# Antibody Fv substitutions against a DUF2508 protein

The target was the DUF2508 domain-containing protein from Sporosarcina newyorkensis.

Target sequence: MLFGKKNKLKKEYDDRLRDLMLEAKEDWERAREVESYINDYDEDVLTQRKMAECRYFYLFREAKIRNLGNG

Starting Fv, numbered sequentially along each chain: VH: QVQLVQSGGGVVQPRRSLRLSCAASGFTLSDYYMHWVRQAPGKGLEWVAVIRRVAGSTYYADSVKGRFTVSRDNSKNTLYLQMNSLRAEDTSVYYCARYERPKDSKSLLSYGAFTWGQGTLVTVSS VL: QPVLTQPPSASGSPGQRVTISCSGSSSKISYLRINWYQQLPGTAPKLLIYSNNNRASGVPDRFSGSKSGTSASLAISGLQSEDEAVYYCAAELNVLSDAAVFGGGTKLTVL

Folding the sequences together gives this model.
Amino acid sequence: MLFGKKNKLKKEYDDRLRDLMLEAKEDWERAREVESYINDYDEDVLTQRKMAECRYFYLFREAKIRNLGNG
Amino acid sequence: QVQLVQSGGGVVQPRRSLRLSCAASGFTLSDYYMHWVRQAPGKGLEWVAVIRRVAGSTYYADSVKGRFTVSRDNSKNTLYLQMNSLRAEDTSVYYCARYERPKDSKSLLSYGAFTWGQGTLVTVSS
Amino acid sequence: QPVLTQPPSASGSPGQRVTISCSGSSSKISYLRINWYQQLPGTAPKLLIYSNNNRASGVPDRFSGSKSGTSASLAISGLQSEDEAVYYCAAELNVLSDAAVFGGGTKLTVL
């Protein structure tokens, strides 16, 4: 009985982590697309791409620690 | 077949709360970016908020940040806008809209509101 | 946050071509995608043009969009009385903020 509840809570957390990784990956890919359209340096565009990249790899590392697929 | 049917509007006093509903049919709500857009009487369109697909992160216009909350109930396939601390300037027709990337588009930046609800009037007055 | 400026009104006679402008206040508009929406009186907006120059499904080819730098245009050829509506440009912000920014709208009158 308690065993089933613990497994359900872990699955919900892991599913949430996968969802956040997919969202972060989409943001990173969209930021890279924006960056590909600019001819010159644009600090805001570069910063947004770096921030999206950092968030994705942070979540990716958390998933590796928990032994999850990348999604 | 894709439809957004809105409800929950009405007349309400300032500083009160109201919850708008947007019931989706013909598609799964959490697969799409869902937006709220409002229009004050005789005025233009103003973006209000978004709930993102899958993970459901939310973002808000500065004019409503801290007072409005977007949520969804996937079991009812329904989008909500909780509006707290209402002000006279919140008087508007509120639209929900489904944003999507066209199937034939290769660009992740190529998207827009292809489906709109019918709109719900919220009037904030003494 | 960028501002999109449209003329408040435009007019034309049936069969003529009209152009509605949309001017951006920020260099960010140069890499954002511009959509156009039509709003008939008493109805919800309807998407006409997405990503600068692509017509939404079911939109006649007499509607066209273009963008150059921070300016965009909606052109309507073969003007018809049912084209009388308010037209909004929008910058759909899906990477930097997920916000949308709408222009003030242009009321088109068919003479």

All structures and binding effects described here were predicted by computation, and none was measured.

## Step 1: lysine in place of heavy-chain Tyr111, proline in place of light-chain Val95

Heavy-chain Tyr111 grazed target Arg30, while light-chain Val95 lay against target Arg30, Ala31 and Val34. With lysine and proline there, the binding prediction was unfavorable, and the starting Fv remained the parent sequence.

Lysine found no lasting partner. Proline packed against and backbone hydrogen-bonded to target Arg30, and light-chain Leu96 reached target Asp27. Lost nonpolar contact with target Ala31 and Val34 may have outweighed these gains, though neither substitution was tested alone.

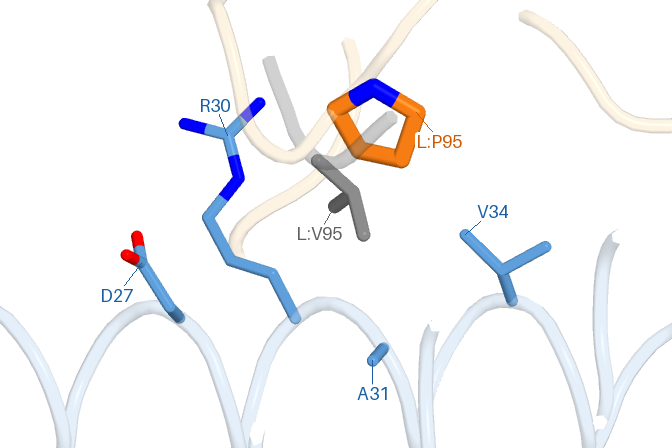
Proline (orange) in place of light-chain Val95 (gray), with target Asp27, Arg30, Ala31 and Val34 (blue). Dashes in these pictures mark polar contacts in a single prediction; the description keeps to bonds found in a majority of the models.

## Step 2: tyrosine in place of heavy-chain Leu109

Heavy-chain Leu109, in CDR-H3, rested on the target helix at Arg30, Glu33 and Val34. Tyrosine here was expected to lower affinity.

It retained only the Val34 contact, and light-chain Arg33 lost its hydrogen bond to target Tyr37. The rigid ring probably fitted less well than an aliphatic chain.

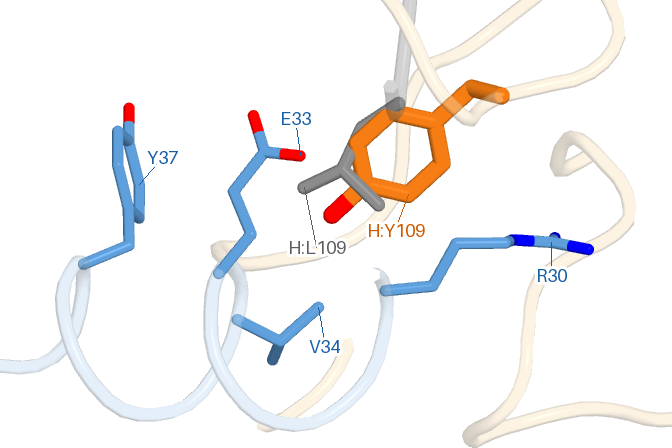
Tyrosine in place of heavy-chain Leu109, with target Arg30, Glu33, Val34 and Tyr37.

## Step 3: glutamate in place of heavy-chain Arg52

Heavy-chain Arg52, in CDR-H2, touched target Glu23 and formed a salt bridge with Asp27, close to the target's positive Arg30 and Arg55. Compared with the parent sequence, the glutamate variant was predicted to bind worse.

It could not be placed reliably. Reversing the charge plausibly turned attraction to the two acidic residues into repulsion.

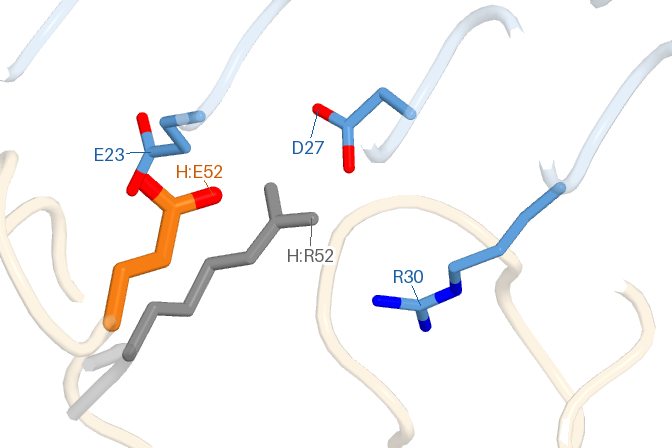
Glutamate in place of heavy-chain Arg52, overlaid on the parent pose, with target Glu23, Asp27 and Arg30.

## Step 4: tyrosine in place of heavy-chain Leu108

Heavy-chain Leu108 packed against target Glu29 and Arg30, with a backbone hydrogen bond to Glu33. For tyrosine, the computed binding verdict was unfavorable.

Tyrosine kept those contacts, reached target Glu26 and added a backbone hydrogen bond to Arg30, while light-chain Arg33 lost its bond to target Tyr37. The contacts did not clearly explain the result.

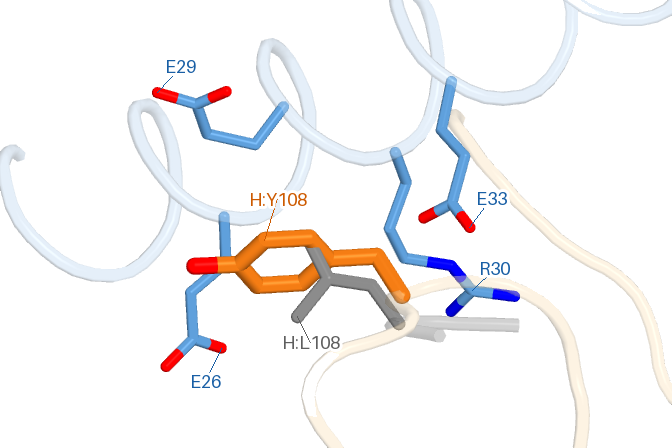
Tyrosine in place of heavy-chain Leu108, with target Glu26, Glu29, Arg30 and Glu33.

## Step 5: phenylalanine in place of heavy-chain Tyr33, alanine in place of heavy-chain Leu109

Heavy-chain Tyr33 hydrogen-bonded to target Glu26 and Arg30, and heavy-chain Leu109 covered target Arg30, Glu33 and Val34. Together, phenylalanine and alanine were expected to reduce affinity.

Phenylalanine, lacking the hydroxyl, lay against target Glu23 instead, alanine made no persistent contact, and other heavy-chain contacts rearranged. Either the missing hydrogen bonds or the missing bulk could have been responsible.

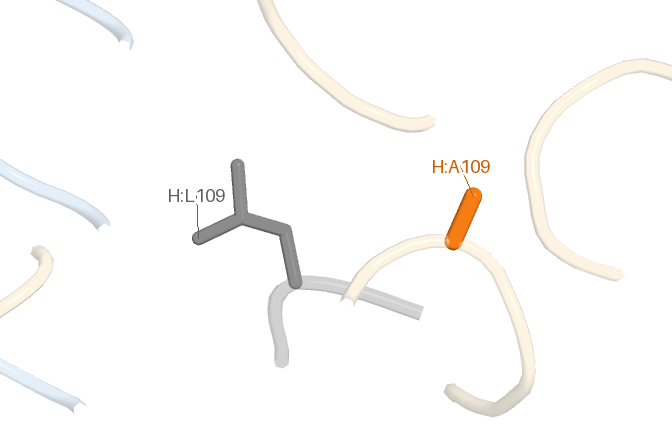
Alanine in place of heavy-chain Leu109, with the parent overlaid on the new pose.

## Step 6: methionine in place of heavy-chain Leu109, phenylalanine in place of light-chain Leu96

Heavy-chain Leu109 sat on target Arg30, Glu33 and Val34, whereas light-chain Leu96, in CDR-L3, touched only target Gln48. The variant's predicted binding was judged better, and it became the parent sequence.

Methionine kept target Arg30 and Val34, and phenylalanine spanned target Asp27, Gln48, Met51 and Ala52. Heavy-chain Arg52 gained a salt bridge to target Glu26, and light-chain Tyr31 a hydrogen bond to target Asp42. The ring may have covered a partly nonpolar patch beyond leucine's reach, but the credit could not be divided between the substitutions.

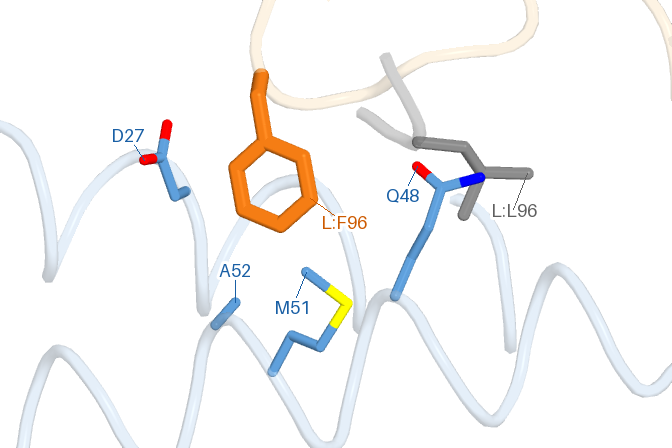
Phenylalanine in place of light-chain Leu96, with the parent overlaid on the new pose beside target Asp27, Gln48, Met51 and Ala52.

## Step 7: methionine in place of light-chain Tyr31, aspartate in place of light-chain Phe96

Light-chain Tyr31, in CDR-L1, lay against target Val34, Ile38 and Val45 and hydrogen-bonded to Asp42. Light-chain Phe96 covered the patch around target Met51. For methionine and aspartate, the binding prediction was strongly unfavorable.

No dependable model of the complex emerged. Removing both rings probably cost hydrophobic packing, and target Asp27 may have repelled the aspartate.

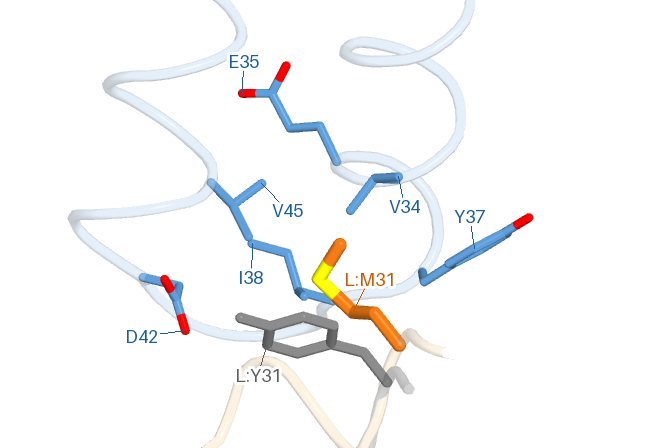
Methionine in place of light-chain Tyr31, overlaid on the parent pose, with target Val34, Ile38, Asp42 and Val45.

## Step 8: alanine in place of heavy-chain Ser110

Heavy-chain Ser110 had no regular partner on the target. Alanine was expected to leave affinity about the same and was not carried forward.

It too made no lasting contact, suggesting that the hydroxyl mattered little.

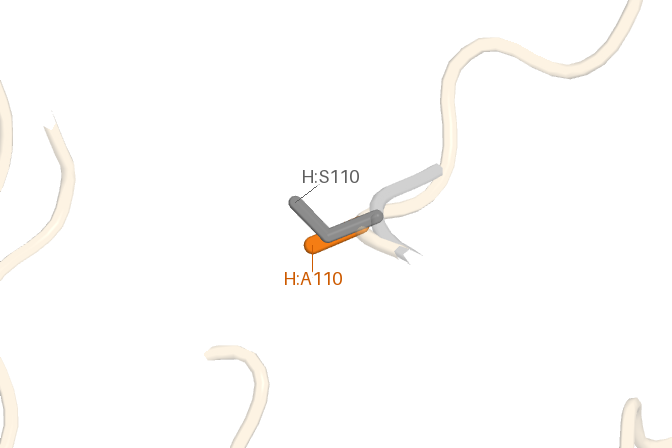
Alanine in place of heavy-chain Ser110.

## Step 9: tyrosine in place of light-chain Arg33, serine in place of light-chain Asn94

Light-chain Arg33 and Asn94 only brushed target Tyr37 and Gln48, respectively. Against the parent sequence, the variant's modelled binding was far worse.

Tyrosine still brushed target Tyr37, and serine had no stable contact. Salt bridges from heavy-chain Arg52 to target Glu26 and from light-chain Lys28 to target Asp42 disappeared. One or both original residues may have helped position the loops.

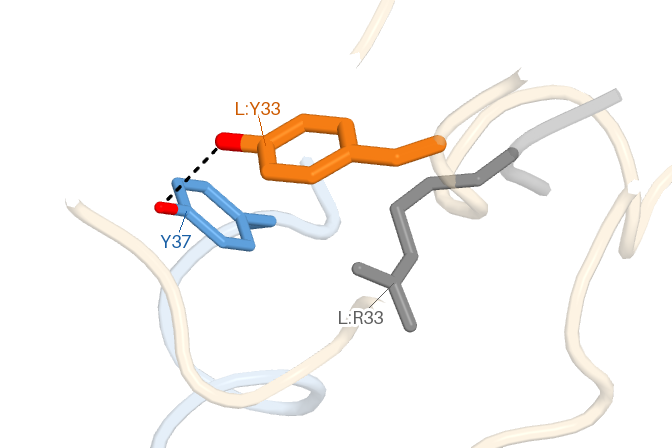
Tyrosine in place of light-chain Arg33, with target Tyr37.

## Step 10: phenylalanine in place of heavy-chain Leu108, tyrosine in place of light-chain Phe96

Heavy-chain Leu108 engaged target Glu29, Arg30 and Glu33, and light-chain Phe96 met target Asp27, Gln48, Met51 and Ala52. For this pair, the computed binding verdict was strongly unfavorable.

The Fv's placement was uncertain. A ring may have suited heavy-chain position 108 poorly, as in step 4, or the new hydroxyl may have been costly to bury.

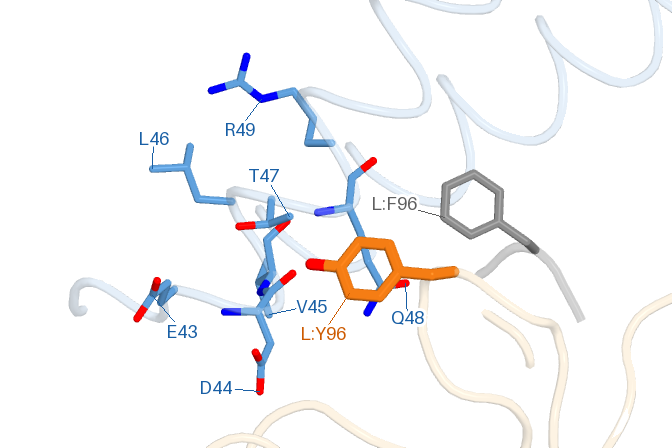
Tyrosine in place of light-chain Phe96, overlaid on the parent pose, with target Glu43 through Arg49.

## Step 11: glutamine in place of heavy-chain Ala55, aspartate in place of heavy-chain Leu108

Heavy-chain Ala55 nestled against target Asp19, Leu20 and Glu23, with a backbone hydrogen bond to Arg16. Heavy-chain Leu108 contacted target Glu29, Arg30 and Glu33. Glutamine and aspartate were expected to lower affinity greatly.

The new contacts could not be assigned with confidence. Glutamine may have crowded its site, or the target's glutamates may have repelled aspartate.

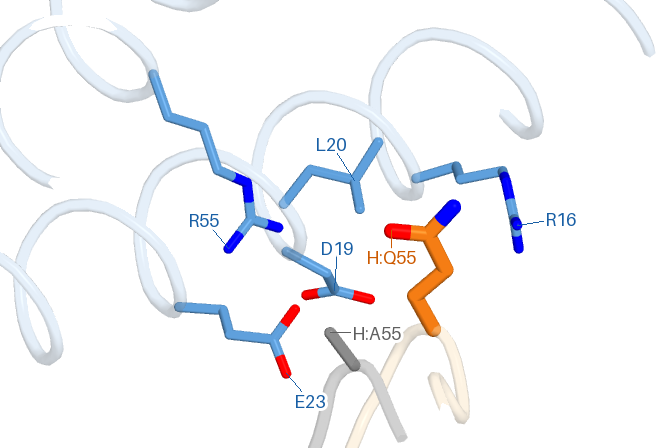
Glutamine in place of heavy-chain Ala55, with target Arg16, Asp19, Leu20 and Glu23.

## Step 12: alanine in place of light-chain Leu93

Light-chain Leu93 made a backbone hydrogen bond to target Gln48. The alanine variant was predicted to bind far worse than the parent sequence.

That bond vanished, as did links from heavy-chain Tyr33 and Arg52 to target Glu26, despite some gains elsewhere. Since alanine offers the same backbone, the leucine side chain probably supported the shape of CDR-L3.

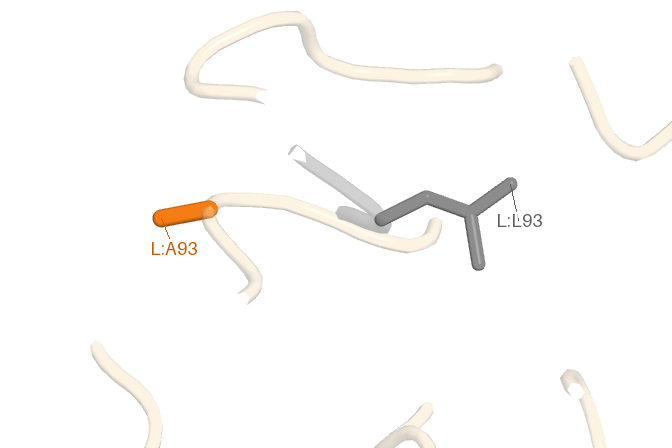
Alanine in place of light-chain Leu93, with the parent overlaid on the new pose.

## Step 13: threonine in place of light-chain Arg33, proline in place of light-chain Phe96

Light-chain Arg33 skimmed target Tyr37, and light-chain Phe96 occupied the patch around target Met51. With threonine and proline, the binding prediction was strongly unfavorable.

The model settled on no trustworthy arrangement. Proline removed the aromatic surface and may have distorted CDR-L3, although threonine could also have contributed.

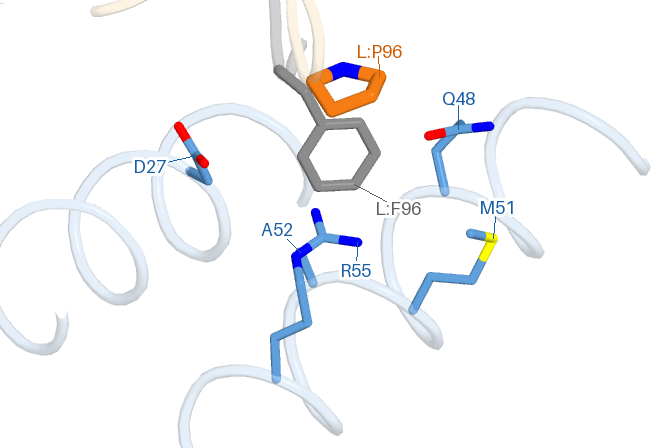
Proline in place of light-chain Phe96, with target Asp27, Gln48, Met51, Ala52 and Arg55.

## Step 14: phenylalanine in place of light-chain Asp98

Light-chain Asp98, in CDR-L3, formed a salt bridge with target Arg30. Phenylalanine was expected to raise affinity and joined the parent sequence.

The ring packed against that arginine. Heavy-chain Val54 took over a backbone hydrogen bond to target Arg16 from heavy-chain Ala55 and gained another to target Glu23, while heavy-chain Tyr33 and Arg52 released target Glu26. Aromatic rings pair well with arginine and cost less to desolvate than carboxylates, which may explain the gain.

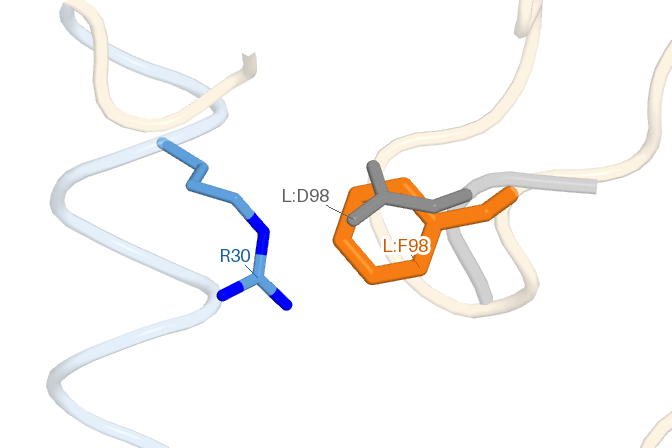
Phenylalanine in place of light-chain Asp98, with target Arg30.

## Step 15: glycine in place of heavy-chain Met109

Heavy-chain Met109 leaned on target Arg30 and Val34. The glycine variant's computed binding was judged worse than that of the parent sequence.

Glycine only grazed the helix, and heavy-chain Leu108 stopped packing against target Arg30. Lost hydrophobic contact and a looser loop were plausible causes.

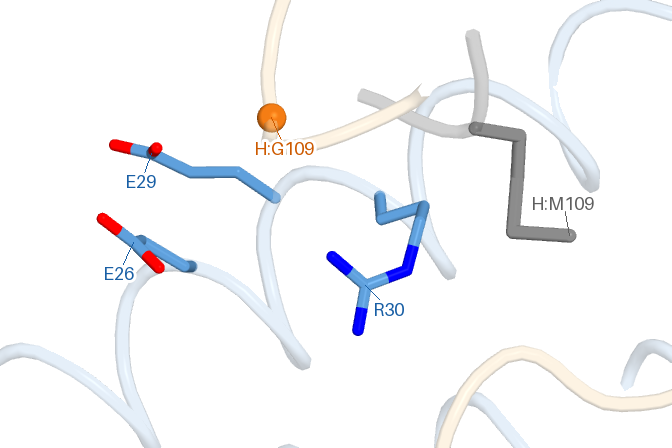
Glycine in place of heavy-chain Met109, with the parent overlaid on the new pose beside target Glu26, Glu29 and Arg30.

## Step 16: glutamate in place of heavy-chain Tyr33

Heavy-chain Tyr33, in CDR-H1, now made only glancing contact with target Glu23, Asp27 and Arg30. For glutamate, the predicted binding verdict was strongly unfavorable.

Glutamate brushed target Arg30, the Fv shifted, and heavy-chain Val54 lost its hold on target Arg16 and Leu20. Repulsion from the nearby acidic target residues may have driven the move.

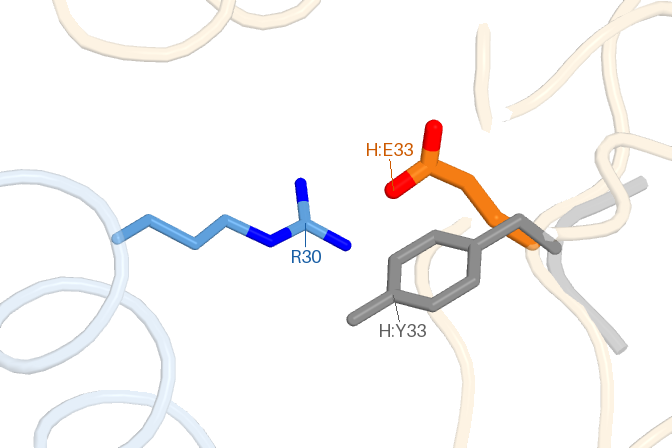
Glutamate in place of heavy-chain Tyr33, with the parent overlaid on the new pose beside target Arg30.

## The resulting design

The best design carried heavy-chain Met109 and light-chain Phe96 and Phe98. It was predicted to bind far better than the starting Fv, with moderate confidence in the modelled interface.

Final sequence: VH: QVQLVQSGGGVVQPRRSLRLSCAASGFTLSDYYMHWVRQAPGKGLEWVAVIRRVAGSTYYADSVKGRFTVSRDNSKNTLYLQMNSLRAEDTSVYYCARYERPKDSKSLMSYGAFTWGQGTLVTVSS VL: QPVLTQPPSASGSPGQRVTISCSGSSSKISYLRINWYQQLPGTAPKLLIYSNNNRASGVPDRFSGSKSGTSASLAISGLQSEDEAVYYCAAELNVFSFAAVFGGGTKLTVL

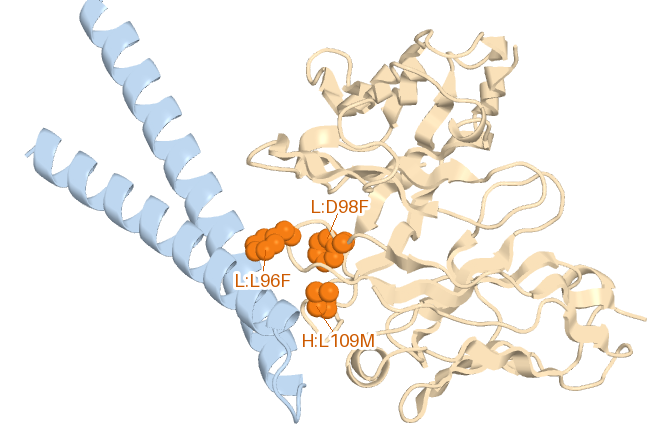
The final complex, with the target pale blue, the Fv pale orange and the substituted side chains as orange spheres.

## What the predictions favored

On the light chain, the predictions favored aromatic packing: Phe98 on target Arg30, Phe96 around target Met51, and Tyr31 across target Val34, Ile38 and Val45, although only Phe98 was tested alone. They also favored keeping light-chain Leu93 and, less certainly, Arg33, Asn94 and Val95.

On the heavy chain, they favored nonaromatic hydrophobic side chains at 108 and 109 against target Glu29 to Val34. Heavy-chain Arg52 and the untested Arg53 supplied positive charge opposite target Glu23, Glu26 and Asp27, beside the compact heavy-chain Val54 and Ala55.

The predictions argued against glutamate at heavy-chain 33 or 52, tyrosine at heavy-chain 108 or 109, and cutting back the side chains at heavy-chain 109 or light-chain 93.